The target is the DUF551 domain-containing protein from Escherichia coli, and the binder is an 80-residue minibinder.

Target sequence: MRNYPVIPDGWISCSERMPAQDDWILIYSKHGEYMAGLVQEEYVELSDGTLSWLGNALFWMPLPEPPQEAK

Starting binder sequence, the first baseline: SAEAEVERIISRFSPVDARYLRKIFRVARKLARQGNYEALRAIQRMARKMDDEELGRAILRIIIIALREAHEREEAAASQ

Predicted structure:
């Protein structure tokens, strides 16, 4: 029997659909942690440069892309 | 109103930054209404580490506004 957290409205199961490359997302991991970052290959890159493996993600939702300055 | 407060914060930013902050507000409102405070904390951590200090600070203020709005909605619903 699964002890799943309730899927919040607007979140997507990784078993149903994985996020795309270069998407900014929030993830909820099997370790009970929420993280925000950028999808790069099989990882989410956090703001501090830390990489978190997408294989640990249970659910995700899109975040707005931060603006990029040309300067 | 929450929308009015957010627009005052946004009015100090470029059109590109303002558009981003409005999108952040929409996400923050949804999470606050759902009571998903852990997801909001993840956004706060992101905002604190942004190179653009003023933009990060605006995100933090917007999250506070979204939480206040959700609390007020909850109180109004409880009064009916």
């Amino acid at each position: 029997m699964r002890n799943y957290p309730v899927i919040p409205d607007g979140w997507i199961s990784c078993s149903e659909r994985m996020p795309a490359q270069d998407d900014w997302i929030l993830i909820y991991s099997k370790h009970g942690e929420y993280m925000a970052g950028l999808v790069q290959e099989e990882y989410v890159e956090l703001s501090d440069g830390t990489l978190s493996w997408l294989g640990n993600a249970l659910f995700w939702m899109p975040l707005p892309e931060p603006p990029q300055e040309a300067k | 109103s929450a929308e009015a407060e957010v627009e005052r914060i946004i009015s100090r930013f470029s059109p590109v930054d303002a558009r981003y902050l409005r999108k952040i507000f929409r996400v923050a409102r949804k999470l606050a209404r759902q009571g998903n405070y852990e997801a909001l904390r993840a956004i706060q951590r992101m905002a604190r580490k942004m190179d653009d200090e003023e933009l990060g600070r605006a995100i933090l203020r917007i999250i506070i506004i979204a939480l206040r709005e959700a609390h007020e909605r909850e109180e109004a619903a409880a009064s009916q």

Every structure and every verdict on binding below is a computed prediction of interface quality, and no experiment stands behind any of them.

Introducing Leu31Tyr, Ala42Leu, Ile43Leu and Lys49Tyr into the binder is predicted to lower its affinity for the target by a wide margin, so the baseline stays as it is. In the baseline, helix 2 places Leu31 against the target's Trp11. On helix 3, Ala42 lies on the target's Tyr34 and Met35, Ile43 on its Leu26 and Leu63, and Lys49 on its Ser47. With the four swaps the model no longer docks the binder with confidence, so no new contacts can be read. Added bulk, most plainly at the small Ala42, may crowd the interface, but the swaps are not separated.

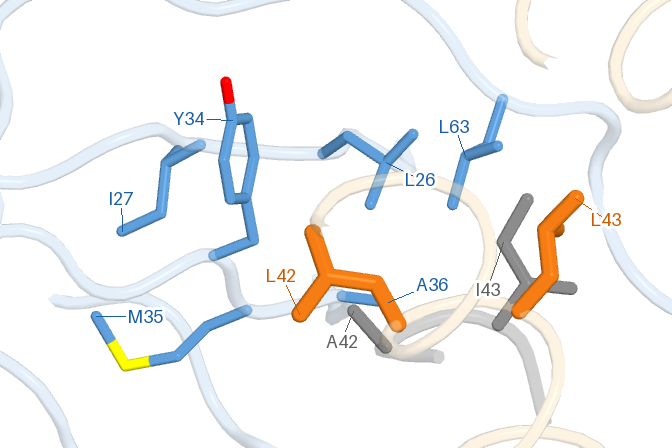
Close-up of Ala42Leu and Ile43Leu, laid onto the baseline's pose, with the old side chains in gray, the new ones in orange and target residues including Leu26, Tyr34, Met35 and Leu63 in blue. Throughout, dashed lines are the polar contacts of just the one model drawn; the text goes by what most predictions agree on, which may be fewer bonds.

The binder is altered by Ile24Arg, Lys30Arg, Glu38Asp and Ile43Asp. Its predicted grip on the target is thereby loosened severely, and the baseline is kept. Ile24, on helix 2, rests on the target's Pro64, while Ile43, on helix 3, covers the target's Leu26 and Leu63. Glu38 lies along the target's Tyr34, and Lys30 only grazes Asp9 and Gly10. The altered complex has no reliable modelled arrangement. A likely reason is that two greasy isoleucines become charged side chains where the target offers proline and leucine; the other two swaps keep their charge.

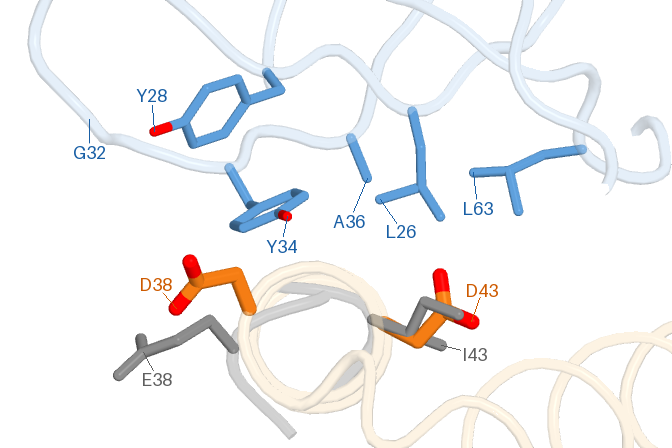
Close-up of Ile43Asp and Glu38Asp, laid onto the baseline's pose, with target residues including Leu26, Tyr34 and Leu63.

Consider Tyr20Trp with Lys49Pro. Relative to the baseline, the computed affinity of this binder for the target is lowered drastically, and neither swap is carried forward. Tyr20, on helix 2, spreads over a run of the target's loop, Pro64, Glu65, Pro66 and Pro67. Lys49, on helix 3, touches the target's Ser47. After the swaps the model cannot settle on a pose. Proline is a poor fit inside a helix, so Lys49Pro may disturb helix 3 itself; whether tryptophan at position 20 also does harm cannot be told from this pair.

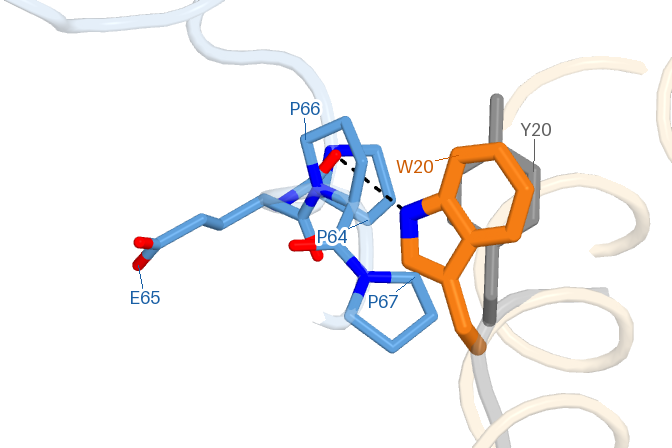
Close-up of Tyr20Trp with the target's Pro64, Glu65, Pro66 and Pro67.

Introducing Gln34Glu and Arg45Gln into the binder is expected to cut its affinity for the target heavily, which leaves the baseline in place. Both original side chains hydrogen-bond to the target's backbone: Gln34, on helix 2, at Asp9, and Arg45, on helix 3, at Tyr34. The model finds no trustworthy docking for the candidate, so the fate of either bond is unknown. It is plausible that a negative glutamate sits badly near the target's own acidic Asp9, and that glutamine, shorter than arginine, falls short at Tyr34.

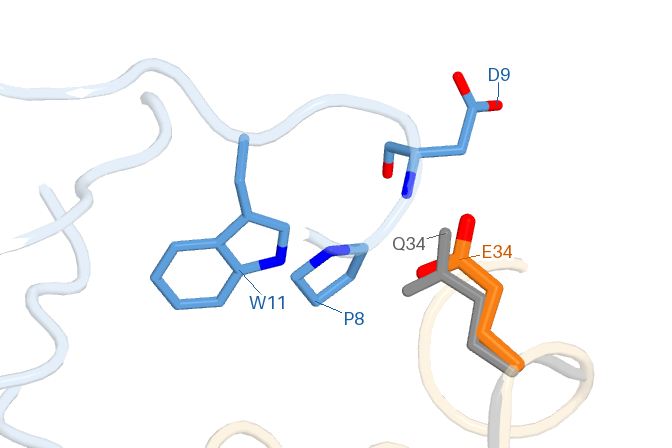
Close-up of Gln34Glu, laid onto the baseline's pose, with the target's Pro8, Asp9 and Trp11.

The binder is altered by Tyr20Leu, Lys23Val, Ala42Tyr and Arg45Trp. Its hold on the target is thereby greatly weakened in the prediction, and the baseline does not change. Tyr20 and Lys23 both face the target's proline-rich loop, Lys23 through Pro64 alone. Ala42 fits against the target's Tyr34 and Met35, and Arg45 hydrogen-bonds to the backbone of that same Tyr34. None of these contacts can be traced in the candidate, whose pose is uncertain. Two bulky aromatic rings on helix 3, one replacing a very small side chain, may simply need more room than there is.

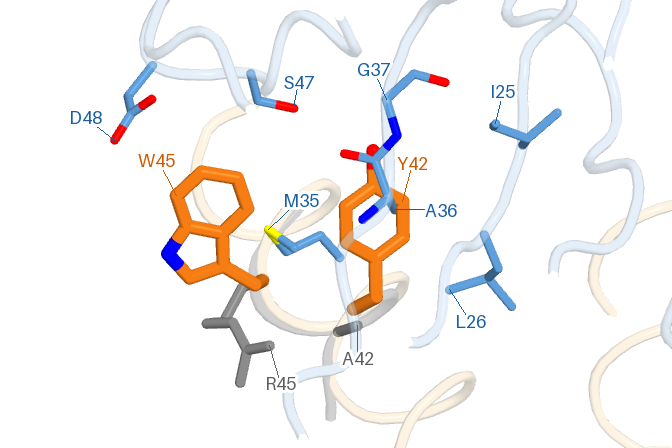
Close-up of Ala42Tyr and Arg45Trp, laid onto the baseline's pose, with target residues including Leu26, Met35, Ala36 and Ser47.

Consider Val27Tyr and Asn36Trp. Relative to the baseline, the predicted affinity for the target is far lower, and both swaps are dropped. Val27 is a compact helix 2 residue resting on the target's Pro64. Asn36 sits in the loop leading to helix 3, where it both packs against the target's Tyr34 and hydrogen-bonds to it. The model loses its confidence in how the partners meet. Both replacements are much larger, and tryptophan also lacks asparagine's amide group, so crowding and a lost polar contact are both possible causes.

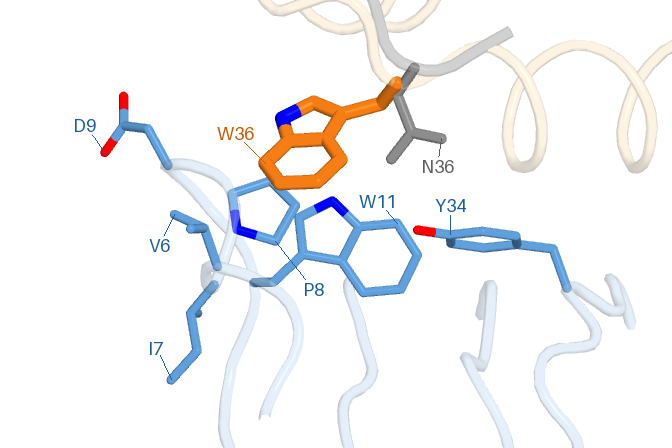
Close-up of Asn36Trp, laid onto the baseline's pose, with target residues including Pro8, Asp9, Trp11 and Tyr34.

Introducing Tyr20Met and Ile24Trp into the binder is predicted to reduce its affinity for the target very strongly, and the baseline stands. These neighbours on helix 2 share the target's proline-rich loop: Tyr20 reaches from Pro64 to Pro67, while Ile24 covers Pro64. The candidate yields no dependable complex from which to read replacements for those contacts. Methionine is still greasy but has neither tyrosine's flat ring nor its hydroxyl, and tryptophan is much bulkier than isoleucine. Either change could upset this surface, and the pair does not say which matters more.

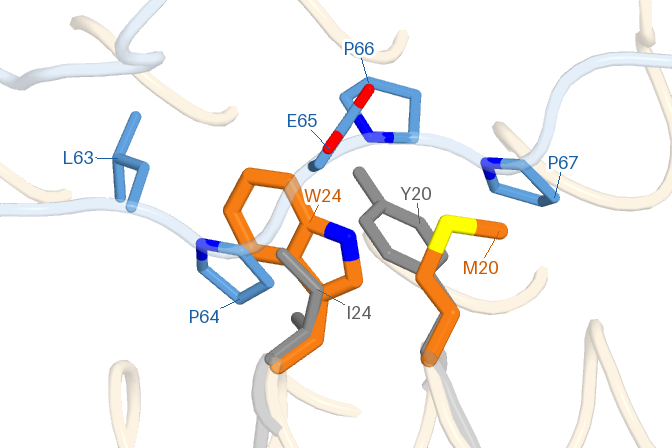
Close-up of Tyr20Met and Ile24Trp, laid onto the baseline's pose, with the target's Leu63, Pro64, Glu65, Pro66 and Pro67.

The binder is altered by Ile43Leu and Met46Arg. Its modelled grip on the target is thereby loosened to a large degree, so the baseline goes on unaltered. On helix 3, Ile43 meets the target's Leu26 and Leu63, and Met46 lies against Trp24 and Ala36 on the target's strands. The binding pose becomes uncertain once both are swapped. Ile43Leu is a mild change between greasy side chains of equal size, whereas Met46Arg brings a positive charge to a mostly greasy patch. The arginine is therefore the likelier culprit, though this is not isolated.

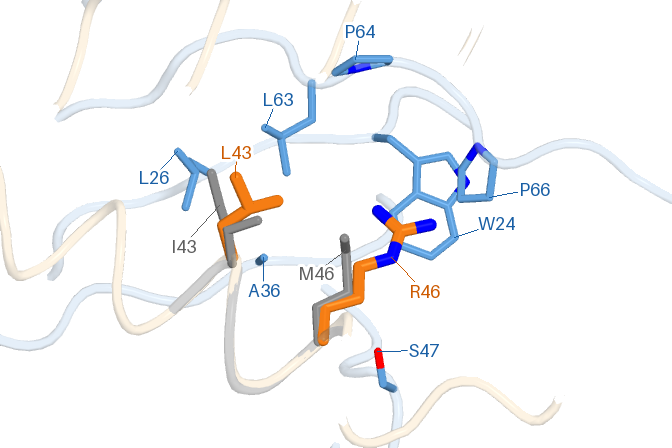
Close-up of Met46Arg and Ile43Leu, laid onto the baseline's pose, with target residues including Trp24, Leu26, Ala36 and Leu63.

Consider Met46Gln and Leu55Ile. Relative to the baseline, this binder's computed affinity for the target is lowered by a wide margin, and the baseline remains. Met46 is the helix 3 residue facing the target's Trp24 and Ala36; Leu55, on helix 4, touches the target's Pro67 at the edge of the interface. No firm placement of the candidate emerges. Glutamine is close to methionine in length but polar, which may cost it the greasy contact with the tryptophan. Leu55Ile is gentler chemically, though its share of the loss is unknown.

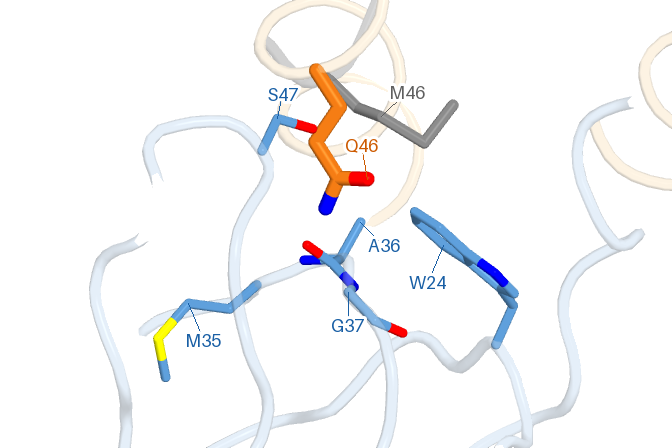
Close-up of Met46Gln, laid onto the baseline's pose, with target residues including Trp24, Met35, Ala36 and Ser47.

Introducing Gln34Leu, Asn36Arg, Glu38Phe and Ala42Tyr into the binder is expected to lower its affinity for the target profoundly, and all four are left behind. Gln34 hydrogen-bonds to the backbone of the target's Asp9. The other three gather around the target's Tyr34: Asn36 with a hydrogen bond and packing, Glu38 and Ala42 by packing, with Ala42 also reaching Met35. The model offers no pose it trusts for the new side chains. Leucine cannot make the side-chain hydrogen bond that glutamine made, which may contribute, alongside the extra bulk near Tyr34.

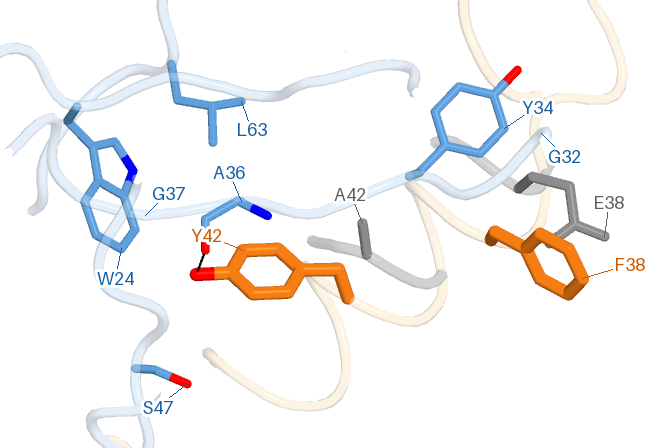
Close-up of Ala42Tyr and Glu38Phe, with target residues including Trp24, Tyr34, Ala36 and Leu63.

The binder is altered by Ala42Ile and Ile43Asp. Its hold on the target is thereby much looser, according to the prediction, and the baseline is retained. These adjacent helix 3 residues meet the target's strands, Ala42 at Tyr34 and Met35, Ile43 at Leu26 and, beyond the strands, at Leu63. The candidate's docking is too uncertain to show what replaces them. An aspartate facing two leucines is an evident mismatch of charge with grease and probably weighs here, while isoleucine adds bulk where alanine was small.

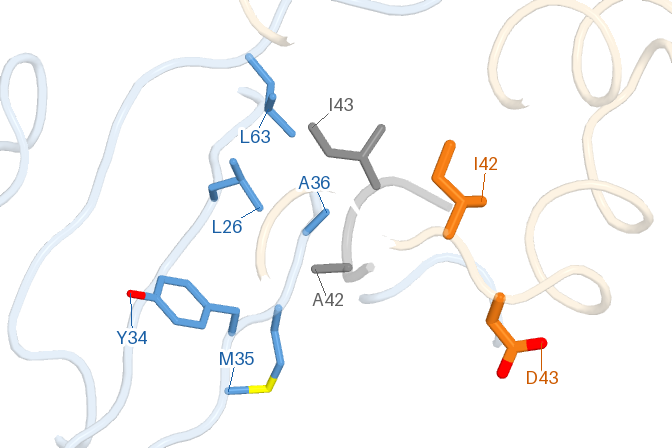
Close-up of Ala42Ile and Ile43Asp, laid onto the baseline's pose, with the target's Leu26, Tyr34, Met35, Ala36 and Leu63.

Consider Lys23Glu and Lys49His. Relative to the baseline, the affinity of this binder for the target is predicted to be raised, and both swaps are carried forward into a new baseline. On helix 2, Glu23 keeps the contact with the target's Pro64 that Lys23 had. On helix 3, His49 still touches the target's Ser47 and now also reaches Asp48. That wider contact may account for part of the gain, since histidine suits a polar, acidic neighbourhood. The contacts do not show what Glu23 adds, and the two swaps are untested apart.

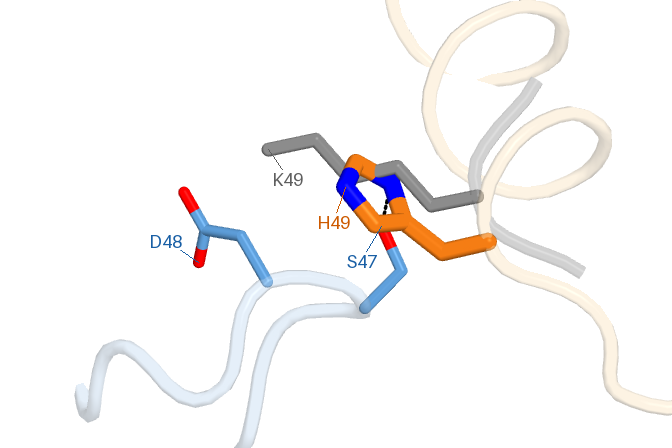
Close-up of Lys49His with the target's Ser47 and Asp48.

Introducing Val16Ala, Val27Leu, Asn36Leu and Ala39Gly into the binder is predicted to lower its affinity for the target, a clear loss though not a collapse, and the baseline holds. This time the complex can be read. Ala16 nearly loses the target's Pro67, which Val16 covered, and Leu27 stays on Met61. Leu36 gives up the hydrogen bond to the target's Tyr34 and turns to Pro8 and Trp11. Gly39 keeps only faint contact with Tyr34 and Leu26. Nearby, Gln34 gains Pro8, and Ile43 trades Leu26 for Leu63. Smaller side chains and a lost polar contact together plausibly outweigh the gains.

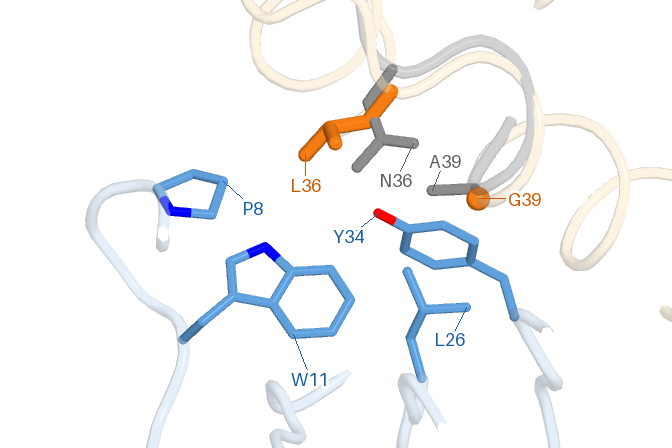
Close-up of Asn36Leu and Ala39Gly with the target's Pro8, Trp11, Leu26 and Tyr34.

The binder is altered by Leu31Ile, Asn36Gln, Met46Tyr and Leu55Asp. Its predicted grip on the target is thereby loosened, again plainly rather than drastically, and the baseline persists. Ile31 settles on the target's Met61, where Leu31 had only light contacts. Gln36 keeps the hydrogen bond to Tyr34 but packs against Pro8 instead. Tyr46 stays on Trp24 while exchanging Ala36 for Ser47, and His49 loses Asp48. On helix 4, Asp55 hardly meets the target's Pro67, perhaps because a charged side chain suits proline less well than leucine does. Which swap costs most is unresolved.

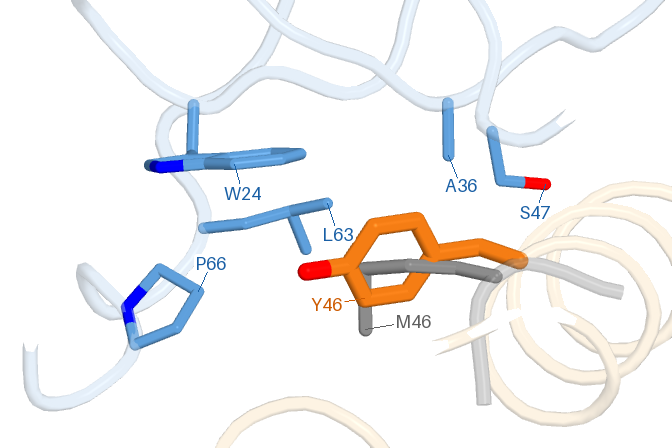
Close-up of Met46Tyr with the target's Trp24, Ala36, Ser47, Leu63 and Pro66.

Consider Glu23Asp, Glu38Leu, Arg45His and Met46Gln. Relative to the baseline, the computed affinity for the target is very much lower, and none of the four is kept. Glu23 rests on the target's Pro64 from helix 2. On helix 3, Glu38 packs along the target's Tyr34, Arg45 hydrogen-bonds to that residue's backbone, and Met46 covers Trp24 and Ala36. The model cannot place the candidate reliably. Polar glutamine in place of greasy methionine may again be unfavourable, and histidine is shorter than arginine, but four simultaneous swaps allow no firmer reading.

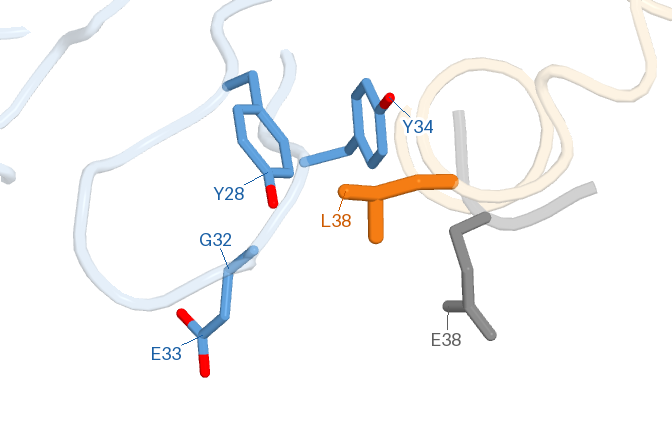
Close-up of Glu38Leu, laid onto the baseline's pose, with the target's Tyr28, Gly32, Glu33 and Tyr34.

Introducing Val16Asp and Ala42Lys into the binder is predicted to diminish its affinity for the target severely, so the baseline is unchanged. Val16, near the start of helix 2, covers the target's Pro67, and Ala42, in the middle of helix 3, nestles against Tyr34 and Met35. The docked arrangement is lost to the model's confidence. Both swaps put a charge where a small greasy side chain had been, and lysine is far longer than alanine as well. That fits the loss, without dividing it between the two positions.

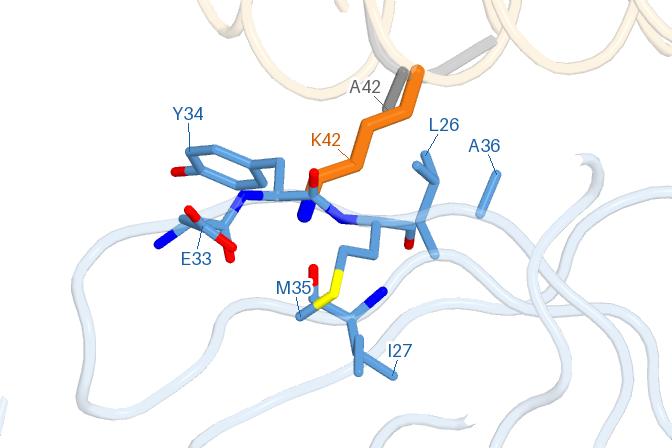
Close-up of Ala42Lys, laid onto the baseline's pose, with target residues including Leu26, Tyr34, Met35 and Ala36.

The binder is altered by Asp17Ser, Lys30Leu, Met46Leu and Asp51Lys. Its grip on the target is thereby tightened in the prediction, and all four swaps join the baseline. Leu30, on helix 2, now packs against the target's Asp9, which Lys30 only skimmed. Leu46 holds the same Trp24 and Ala36 as Met46 did. Ser17 stays at the fringe near Pro67, and Lys51, in a loop, has no lasting contact with the target. Around them, Val27 moves from Met61 to Leu63, Leu31 gains Leu26, and Ile43 gives Leu26 up. The firmer contacts of helix 2 may help, but the gain belongs to the set.

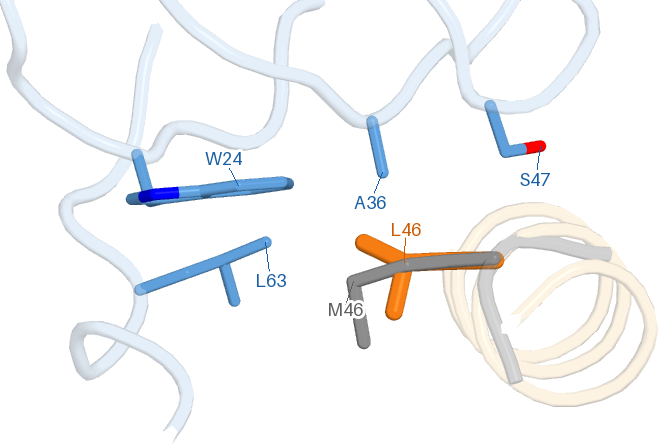
Close-up of Met46Leu with the target's Trp24, Ala36, Ser47 and Leu63.

Consider Leu46Met and Asp52Ser. Relative to the baseline, the affinity of this binder for the target is predicted to be lowered, a plain step down, and the baseline keeps Leu46 and Asp52. The first swap restores the earlier methionine on helix 3, which meets the target's Trp24 and Ala36 just as leucine does. The second, in a loop, gives Ser52 a contact with the target's Glu69 that Asp52 did not have. On contacts alone the candidate looks no poorer, so they do not explain the result.

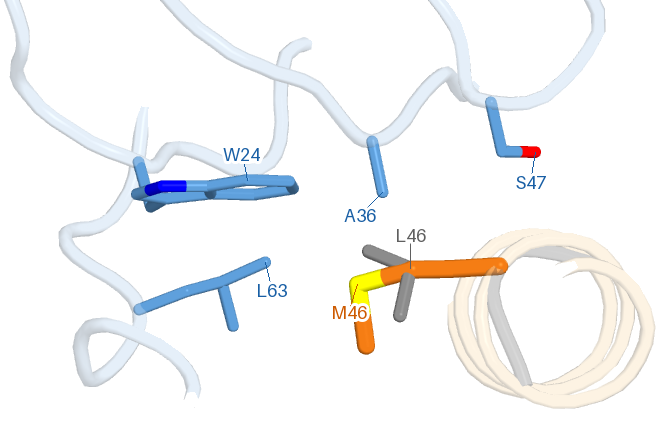
Close-up of Leu46Met with the target's Trp24, Ala36, Ser47 and Leu63.

Introducing Glu23Tyr, Ile24Asp, Gln34His and Leu55Val into the binder is expected to lower its affinity for the target enormously, and the baseline survives intact. Glu23 and Ile24 both rest on the target's Pro64, Gln34 hydrogen-bonds to the backbone of Asp9, and Leu55 touches Pro67. The model has no settled pose for the candidate. Aspartate in place of isoleucine sets a charge against proline, a probable contributor, but the other three swaps touch working contacts too.

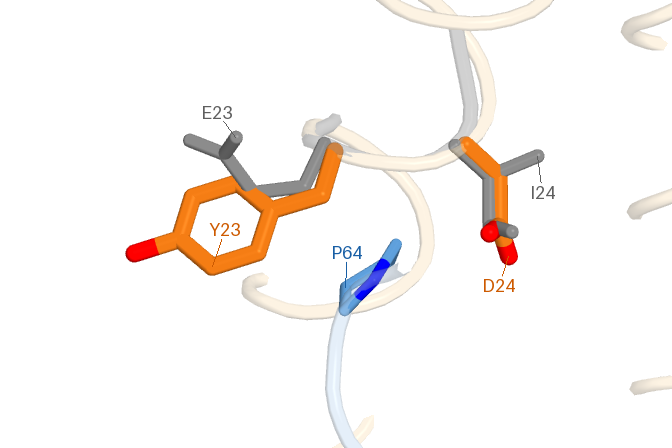
Close-up of Glu23Tyr and Ile24Asp, laid onto the baseline's pose, with the target's Pro64.

The best design overall is therefore the baseline carrying Asp17Ser, Lys23Glu, Lys30Leu, Met46Leu, Lys49His and Asp51Lys. It is predicted to bind far better than the starting design, with a confidently modelled interface.

Final binder sequence: SAEAEVERIISRFSPVSARYLREIFRVARLLARQGNYEALRAIQRLARHMKDEELGRAILRIIIIALREAHEREEAAASQ

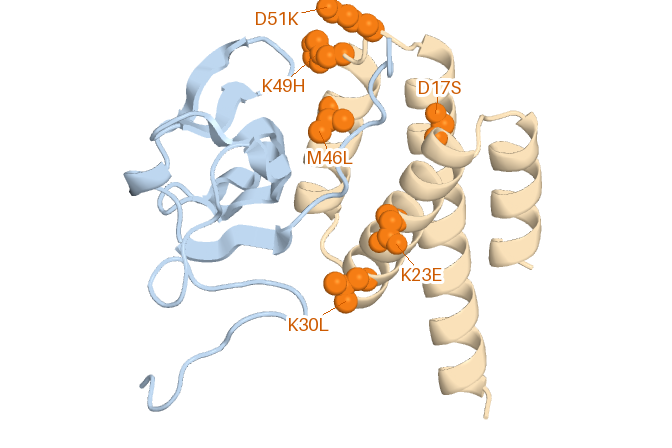
The whole final complex, with the target in pale blue, the binder in pale orange and the side chains that differ from the start as orange spheres.

Taken together, the predictions favor a binder that lays helices 2 and 3 across the target, with helix 4 adding a contact at the edge. Because every candidate combines swaps, these lessons are tendencies rather than proofs. On helix 2, the target's prolines 64 to 67 favor Tyr20 and greasy Val16 and Ile24; no replacement tried at these three positions comes in a candidate that improves. Glu23 is favored beside them, and Leu30 near Asp9. Gln34 is best kept for its hydrogen bond to the backbone of Asp9, as is Arg45 on helix 3 for the one at Tyr34.

Around the target's Tyr34, the predictions favor Asn36 for its polar contact, Glu38, and small alanines at 39 and 42. Larger side chains at 42 always accompany a severe loss. Ile43 should stay greasy, and even leucine there has appeared only in losing company. Position 46, facing Trp24 and Ala36, wants a greasy side chain, with leucine favored over methionine, though the contacts do not say why. His49 suits the polar pair Ser47 and Asp48. Leu55 is worth keeping against Pro67, with less certainty about its weight.

What to avoid follows: charge at 24, 43 or 46, bulk at 42, proline within helix 3, and the loss of the side chains that hydrogen-bond to the target.